Target, an HTH hxlR-type domain-containing protein: MERSYQLDCPVARTLNLIGERWTLLILRDFFIKGEVQRFGDLEASLSGITPALLSARLKDLENNNLIVRRLYSEHPPRMEYRLTSLGKSLGPILKTVREWGLKHTRR

Starting antibody Fv: VH: QVQLVQSGAEVKKPGASVKVSCRASGYTFTYDEIHWVRQAPGQGLEWMGWSFPGSGIVNYTQKFQGRVTLTTDTSINTAYMELSRLRPDDTAVYYCARRIERKPGISGFDPWGQGTLVTVSS VL: QSVLTQPPSASGSPGQSVTISCTGTSNDIGSYSNRSWYQHHPGKAPKLMIYEVKKRPSGVPDRFSGSKSGNTASLTVSGLQAEDEADYYCNSWFFFTEYVFGGGTKLTVL

The target site combined a helical patch (Phe31, Ile32, Gly91, Pro92, Leu94) with a polar region around Glu35, Arg70, Arg82, Ser85 and Lys88. Numbering is sequential along each chain, not by an antibody scheme. All structures and effects on binding here were computed, not measured in a laboratory.

## Round 1: three light-chain loops

As far as predicted binding went, light-chain Ser31 to Glu, Glu52 to Asp and Phe96 to Lys were together highly detrimental. Ser31 had hydrogen-bonded to the backbone of target Lys33, Glu52 had paired with target Arg70, and Phe96 had covered the helical patch. The variant could not be placed reliably, though lysine plausibly suited that greasy, positively bordered surface poorly.

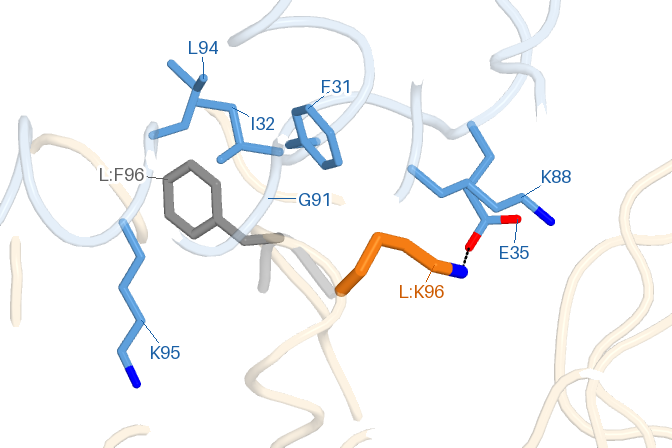
Light-chain Phe96 (gray) to Lys (orange), with target residues including Phe31, Ile32 and Leu94 in blue. Dashes in these pictures mark polar contacts in a single prediction; the description keeps to bonds found in a majority of the models.

## Round 2: CDR-H3, L1 and L3

With heavy-chain Glu101 to Gly plus light-chain Asn34 to Leu and Trp93 to Lys, predicted binding suffered badly. The originals had touched target Ser85, Gly34 and Phe31, respectively. No dependable pose emerged, leaving the cause unresolved.

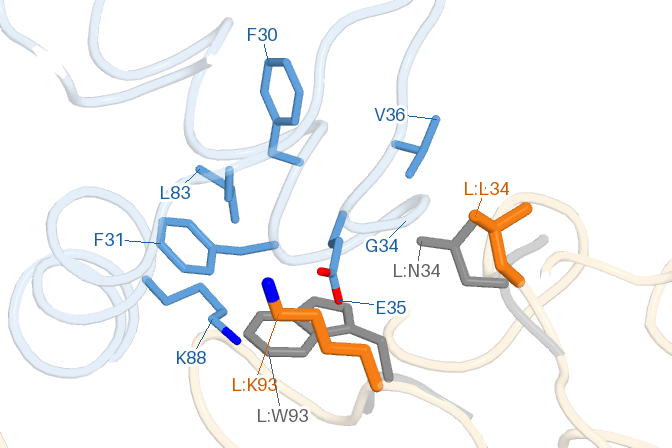
Light-chain Trp93 to Lys and Asn34 to Leu, overlaid on the earlier pose, with target Phe31, Gly34 and Lys88.

## Round 3: light-chain tyrosines

Light-chain Tyr32 to Arg, Glu52 to Tyr and Phe95 to Tyr were a major predicted setback. Tyr32 had grazed target Lys33, Glu52 had paired with target Arg70, and Phe95 had rested on target Lys95. The new pose was uncertain, but added net positive charge may have suited this basic site badly.

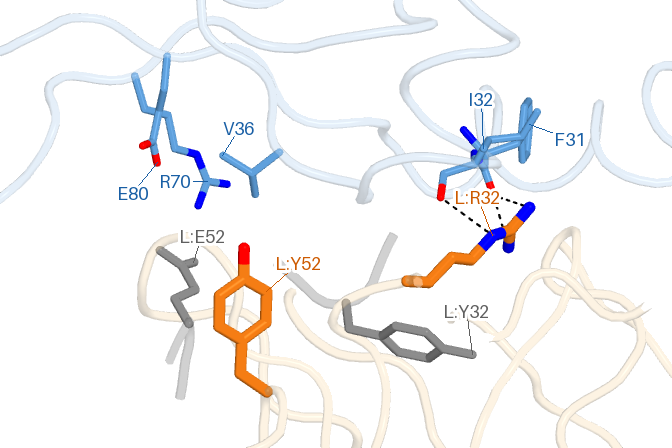
Light-chain Tyr32 to Arg and Glu52 to Tyr, with target Ile32, Arg70 and Glu80.

## Round 4: CDR-H2, L1 and L2

The variant with heavy-chain Ile57 to Val plus light-chain Ser31 to Arg and Lys55 to Phe was predicted to lose affinity. Position 57 moved from target Leu86 to Ser89, while neither new light-chain residue held a contact. Light-chain positions 31 and 33 both lost hydrogen bonds to target Lys33, perhaps outweighing the removal of a positive charge near target Arg70.

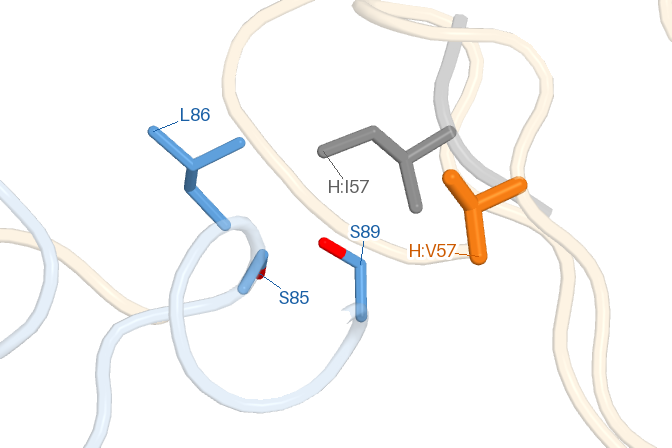
Heavy-chain Ile57 to Val, with target Ser85, Leu86 and Ser89.

## Round 5: an acid in CDR-H3

Heavy-chain Ile100 to Glu made the binder superior in modelled binding, and this became the baseline. Both residues hydrogen-bonded to target Arg82 through their backbone, so contacts did not explain the gain. Longer-range attraction to the basic surface was one possibility.

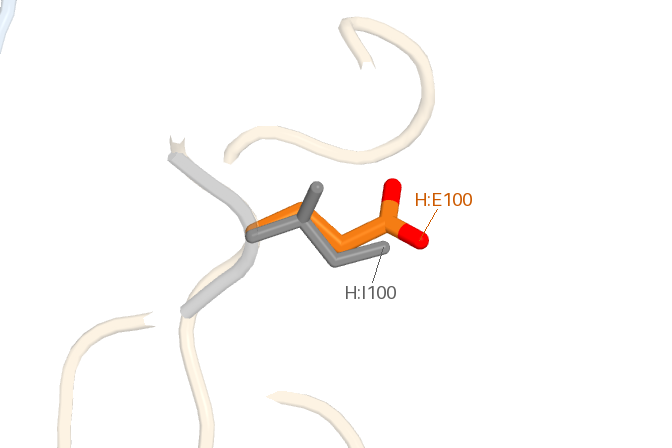
Heavy-chain Ile100 to Glu, with no target residue close enough to draw.

## Round 6: CDR-H3, L1 and L3 again

Introducing heavy-chain Glu101 to Asp with light-chain Ser33 to Gly and Phe96 to Tyr increased predicted affinity, and all three joined the baseline. The shorter Asp101 kept the hydrogen bond to the backbone of target Ser85 and added one to its side chain. Gly33 gave up bonds to target Lys33, Tyr96 covered the same patch as phenylalanine, and light-chain Asn34 gained a hydrogen bond to target Glu35. No substitution could be credited alone.

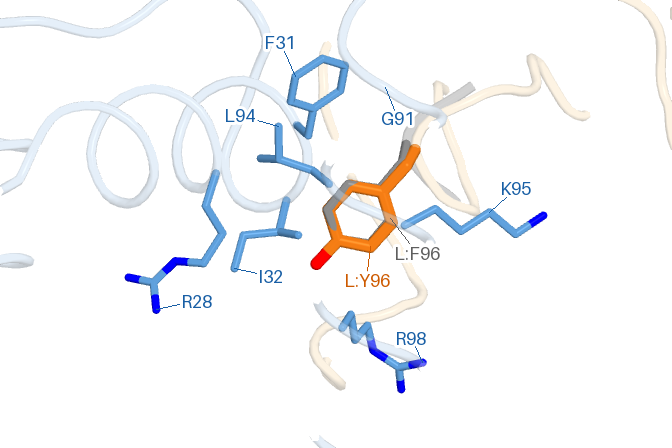
Light-chain Phe96 to Tyr, with target Phe31, Ile32, Leu94 and Arg98.

## Round 7: CDR-H1 and H3

For predicted binding, heavy-chain His35 to Arg with Gly105 to Ile was detrimental. Where histidine had only brushed target Lys88, arginine put a like charge beside it, and position 105 lost its backbone hydrogen bond to target Arg70. Repulsion or reduced loop flexibility could have been responsible.

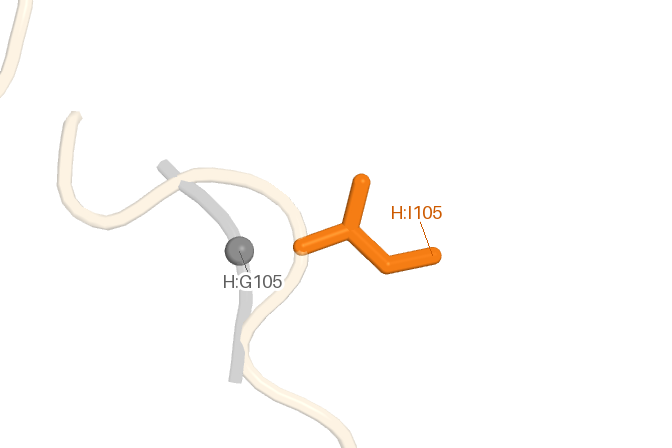
Heavy-chain Gly105 to Ile, with no target residue within drawing range.

## Round 8: larger light-chain residues

With light-chain Gly30 to Leu, Ser31 to Tyr and Tyr96 to Trp, modelled binding suffered. The two CDR-L1 positions stayed marginal to the interface. Trp96 kept most of the patch but lost target Gly91, and light-chain Asn34 let go of target Glu35, suggesting that the extra bulk disturbed the fit.

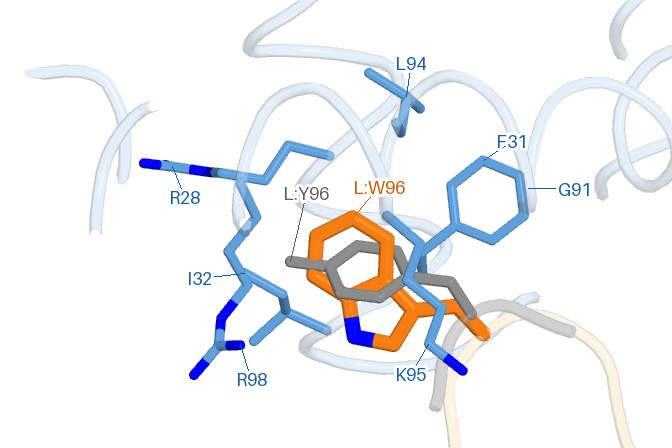
Light-chain Tyr96 to Trp, with target Phe31, Gly91 and Leu94.

## Round 9: valine in CDR-L3

Light-chain Thr97 to Val was a large setback for predicted binding. Valine still lay against target Gly91 and Pro92, but the pose shifted, and light-chain Asn34 lost its hydrogen bond to target Glu35. Since the two side chains are similar in shape, threonine's hydroxyl probably mattered, although it showed no bond to the target.

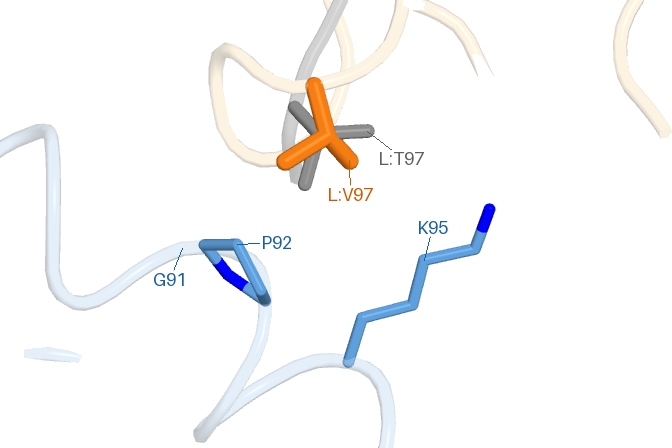
Light-chain Thr97 to Val, with target Gly91, Pro92 and Lys95.

## Round 10: isoleucine in CDR-L3

The light-chain Thr97 to Ile variant was predicted to lose much affinity. Isoleucine kept the old contacts and reached target Lys95, but heavy-chain Trp50 and light-chain Trp93 came off target Lys88. As with valine, a purely hydrocarbon side chain here seemed to unsettle contacts elsewhere.

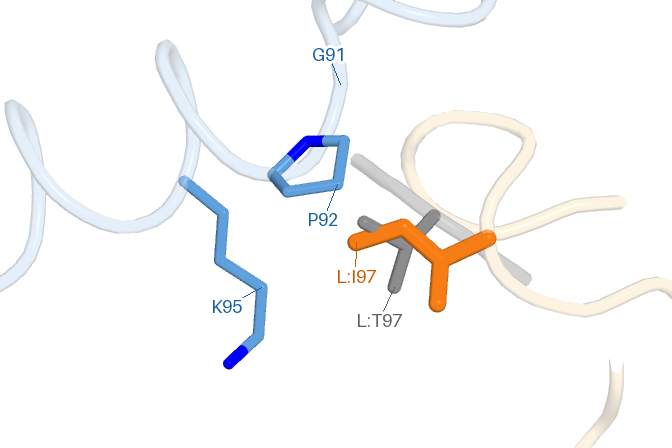
Light-chain Thr97 to Ile, with target Gly91, Pro92 and Lys95.

## Round 11: leucine in CDR-L3

Light-chain Tyr96 to Leu left the binder inferior to the baseline in modelled binding. Leucine retained target Phe31, Leu94 and Lys95 but missed Ile32, Gly91 and Arg98. A flat six-membered ring apparently spanned this patch better.

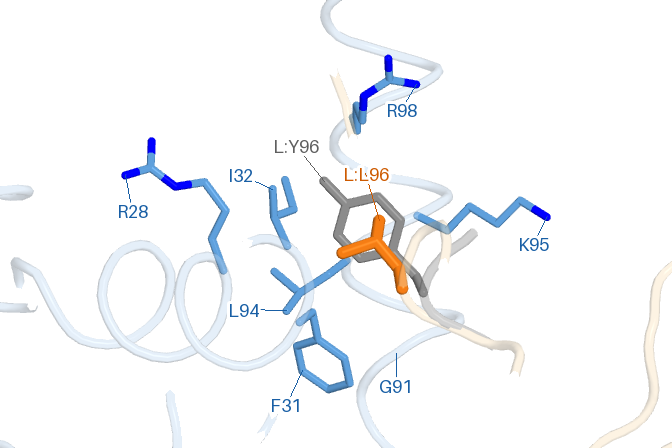
Light-chain Tyr96 to Leu, with target Phe31, Ile32, Leu94 and Arg98.

## Round 12: both CDR3 loops

Introducing heavy-chain Pro104 to Asp and light-chain Trp93 to Leu increased predicted affinity, and both were carried forward. Leu93 stayed on target Phe31 and exchanged Lys88 for Glu35. Asp104 largely gave up proline's packing against target Val68 and Arg70, but heavy-chain Lys103 took over Val68, and heavy-chain Arg102 and Lys103 gained backbone hydrogen bonds to target Arg82 and Arg70, respectively. That rearrangement may have helped, though neither substitution was tested alone.

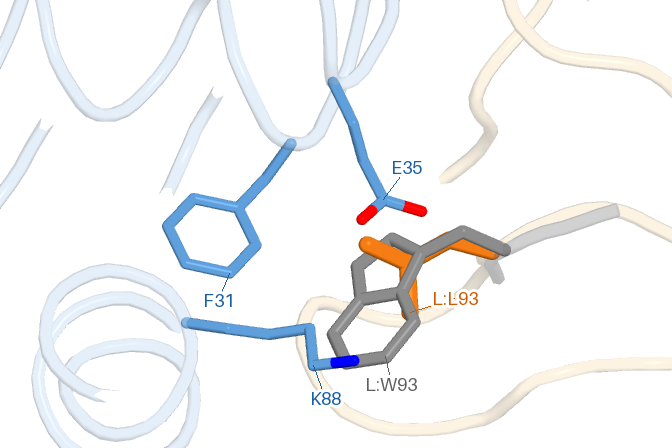
Light-chain Trp93 to Leu, with target Phe31, Glu35 and Lys88.

## Round 13: an amide in CDR-H2

As far as predicted binding went, heavy-chain Phe52 to Asn was about neutral, and it was not kept. A hydrogen bond to target Ser85 replaced packing against that residue, apparently an even trade.

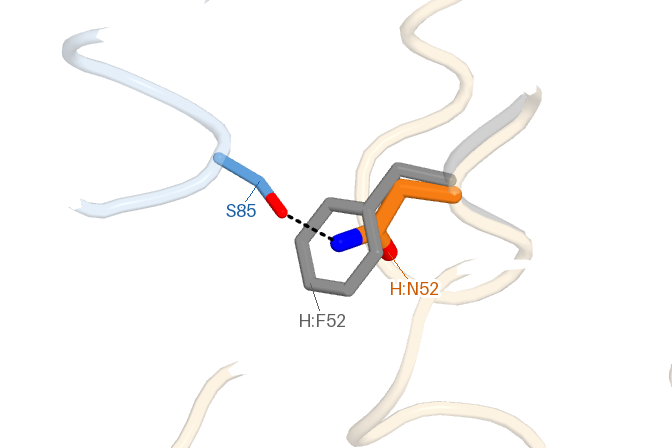
Heavy-chain Phe52 to Asn, with target Ser85.

## Round 14: two leucines

With heavy-chain Arg99 to Leu and light-chain Gly33 to Leu, predicted binding suffered severely. Arg99's salt bridge to target Glu35 disappeared, as did light-chain Tyr99's hydrogen bond to that acid. Gly33 had bonded to the backbone of target Lys33 in this baseline, whereas Leu33 leaned on target Phe31, which light-chain Leu93 no longer touched. Either disruption could have been costly.

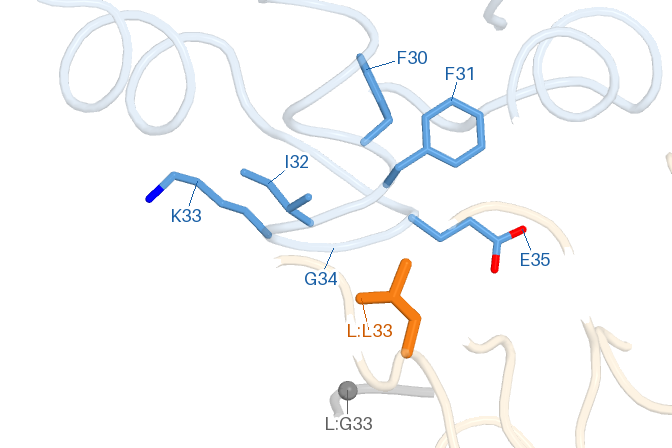
Light-chain Gly33 to Leu, with the old binder overlaid on the new pose, beside target Phe31, Lys33 and Glu35.

## Round 15: the interface rim

Heavy-chain Thr30 to Ile and Ser55 to Tyr with light-chain Tyr32 to Ile were a roughly neutral change for predicted binding, so the baseline stood. Position 30 remained out of contact and position 32 marginal. Tyr55 newly hydrogen-bonded to target Asn65 and touched Leu86, without evident net benefit.

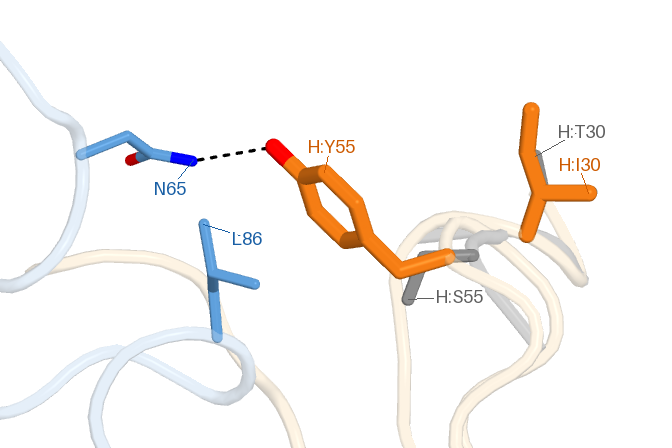
Heavy-chain Ser55 to Tyr and Thr30 to Ile, with target Asn65 and Leu86.

## Round 16: valine in CDR-L1

The light-chain Ile29 to Val variant was predicted to keep about the baseline's affinity and was not adopted. Both side chains rested against target Arg98, so the extra carbon seemed dispensable.

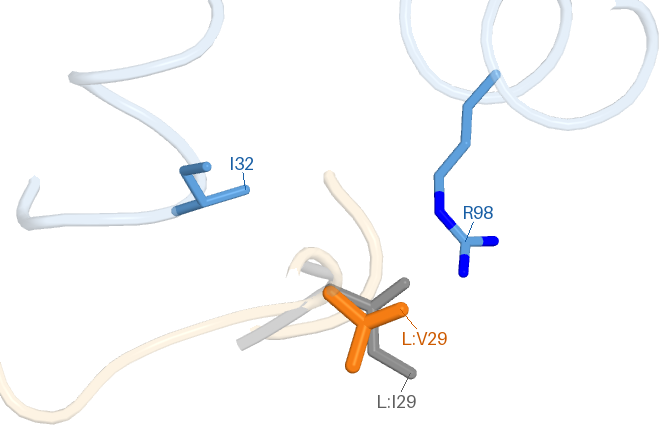
Light-chain Ile29 to Val, with target Ile32 and Arg98.

The best design came from round 12 and was predicted to bind far better than the start: VH: QVQLVQSGAEVKKPGASVKVSCRASGYTFTYDEIHWVRQAPGQGLEWMGWSFPGSGIVNYTQKFQGRVTLTTDTSINTAYMELSRLRPDDTAVYYCARREDRKDGISGFDPWGQGTLVTVSS VL: QSVLTQPPSASGSPGQSVTISCTGTSNDIGSYGNRSWYQHHPGKAPKLMIYEVKKRPSGVPDRFSGSKSGNTASLTVSGLQAEDEADYYCNSLFFYTEYVFGGGTKLTVL

It carried heavy-chain Glu100, Asp101 and Asp104 with light-chain Gly33, Leu93 and Tyr96.

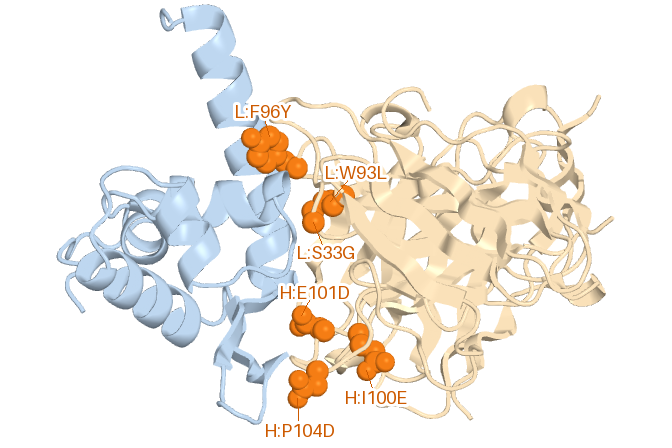
The final complex, with the target pale blue, the binder pale orange and substituted side chains as orange spheres.

On the target's helical patch, the predictions favored tyrosine or phenylalanine at light-chain 96 and threonine at 97, while leucine sufficed at 93. In the polar region, they favored keeping heavy-chain Arg99 and light-chain Asn34 and Tyr99 around target Glu35, with an acid-enriched CDR-H3 whose Asp101 met target Ser85 and whose backbone met target Arg70 and Arg82. Salt bridges from heavy-chain Glu33 and light-chain Asp28 and Glu52 to target Lys88, Arg98 and Arg70 persisted, though none was tested alone.

The clearest things to avoid were valine or isoleucine at light-chain 97 and leucine at 96. Less certainly, because those substitutions came in groups, the predictions also favored keeping light-chain 33 small and adding no positive charge against this already basic site.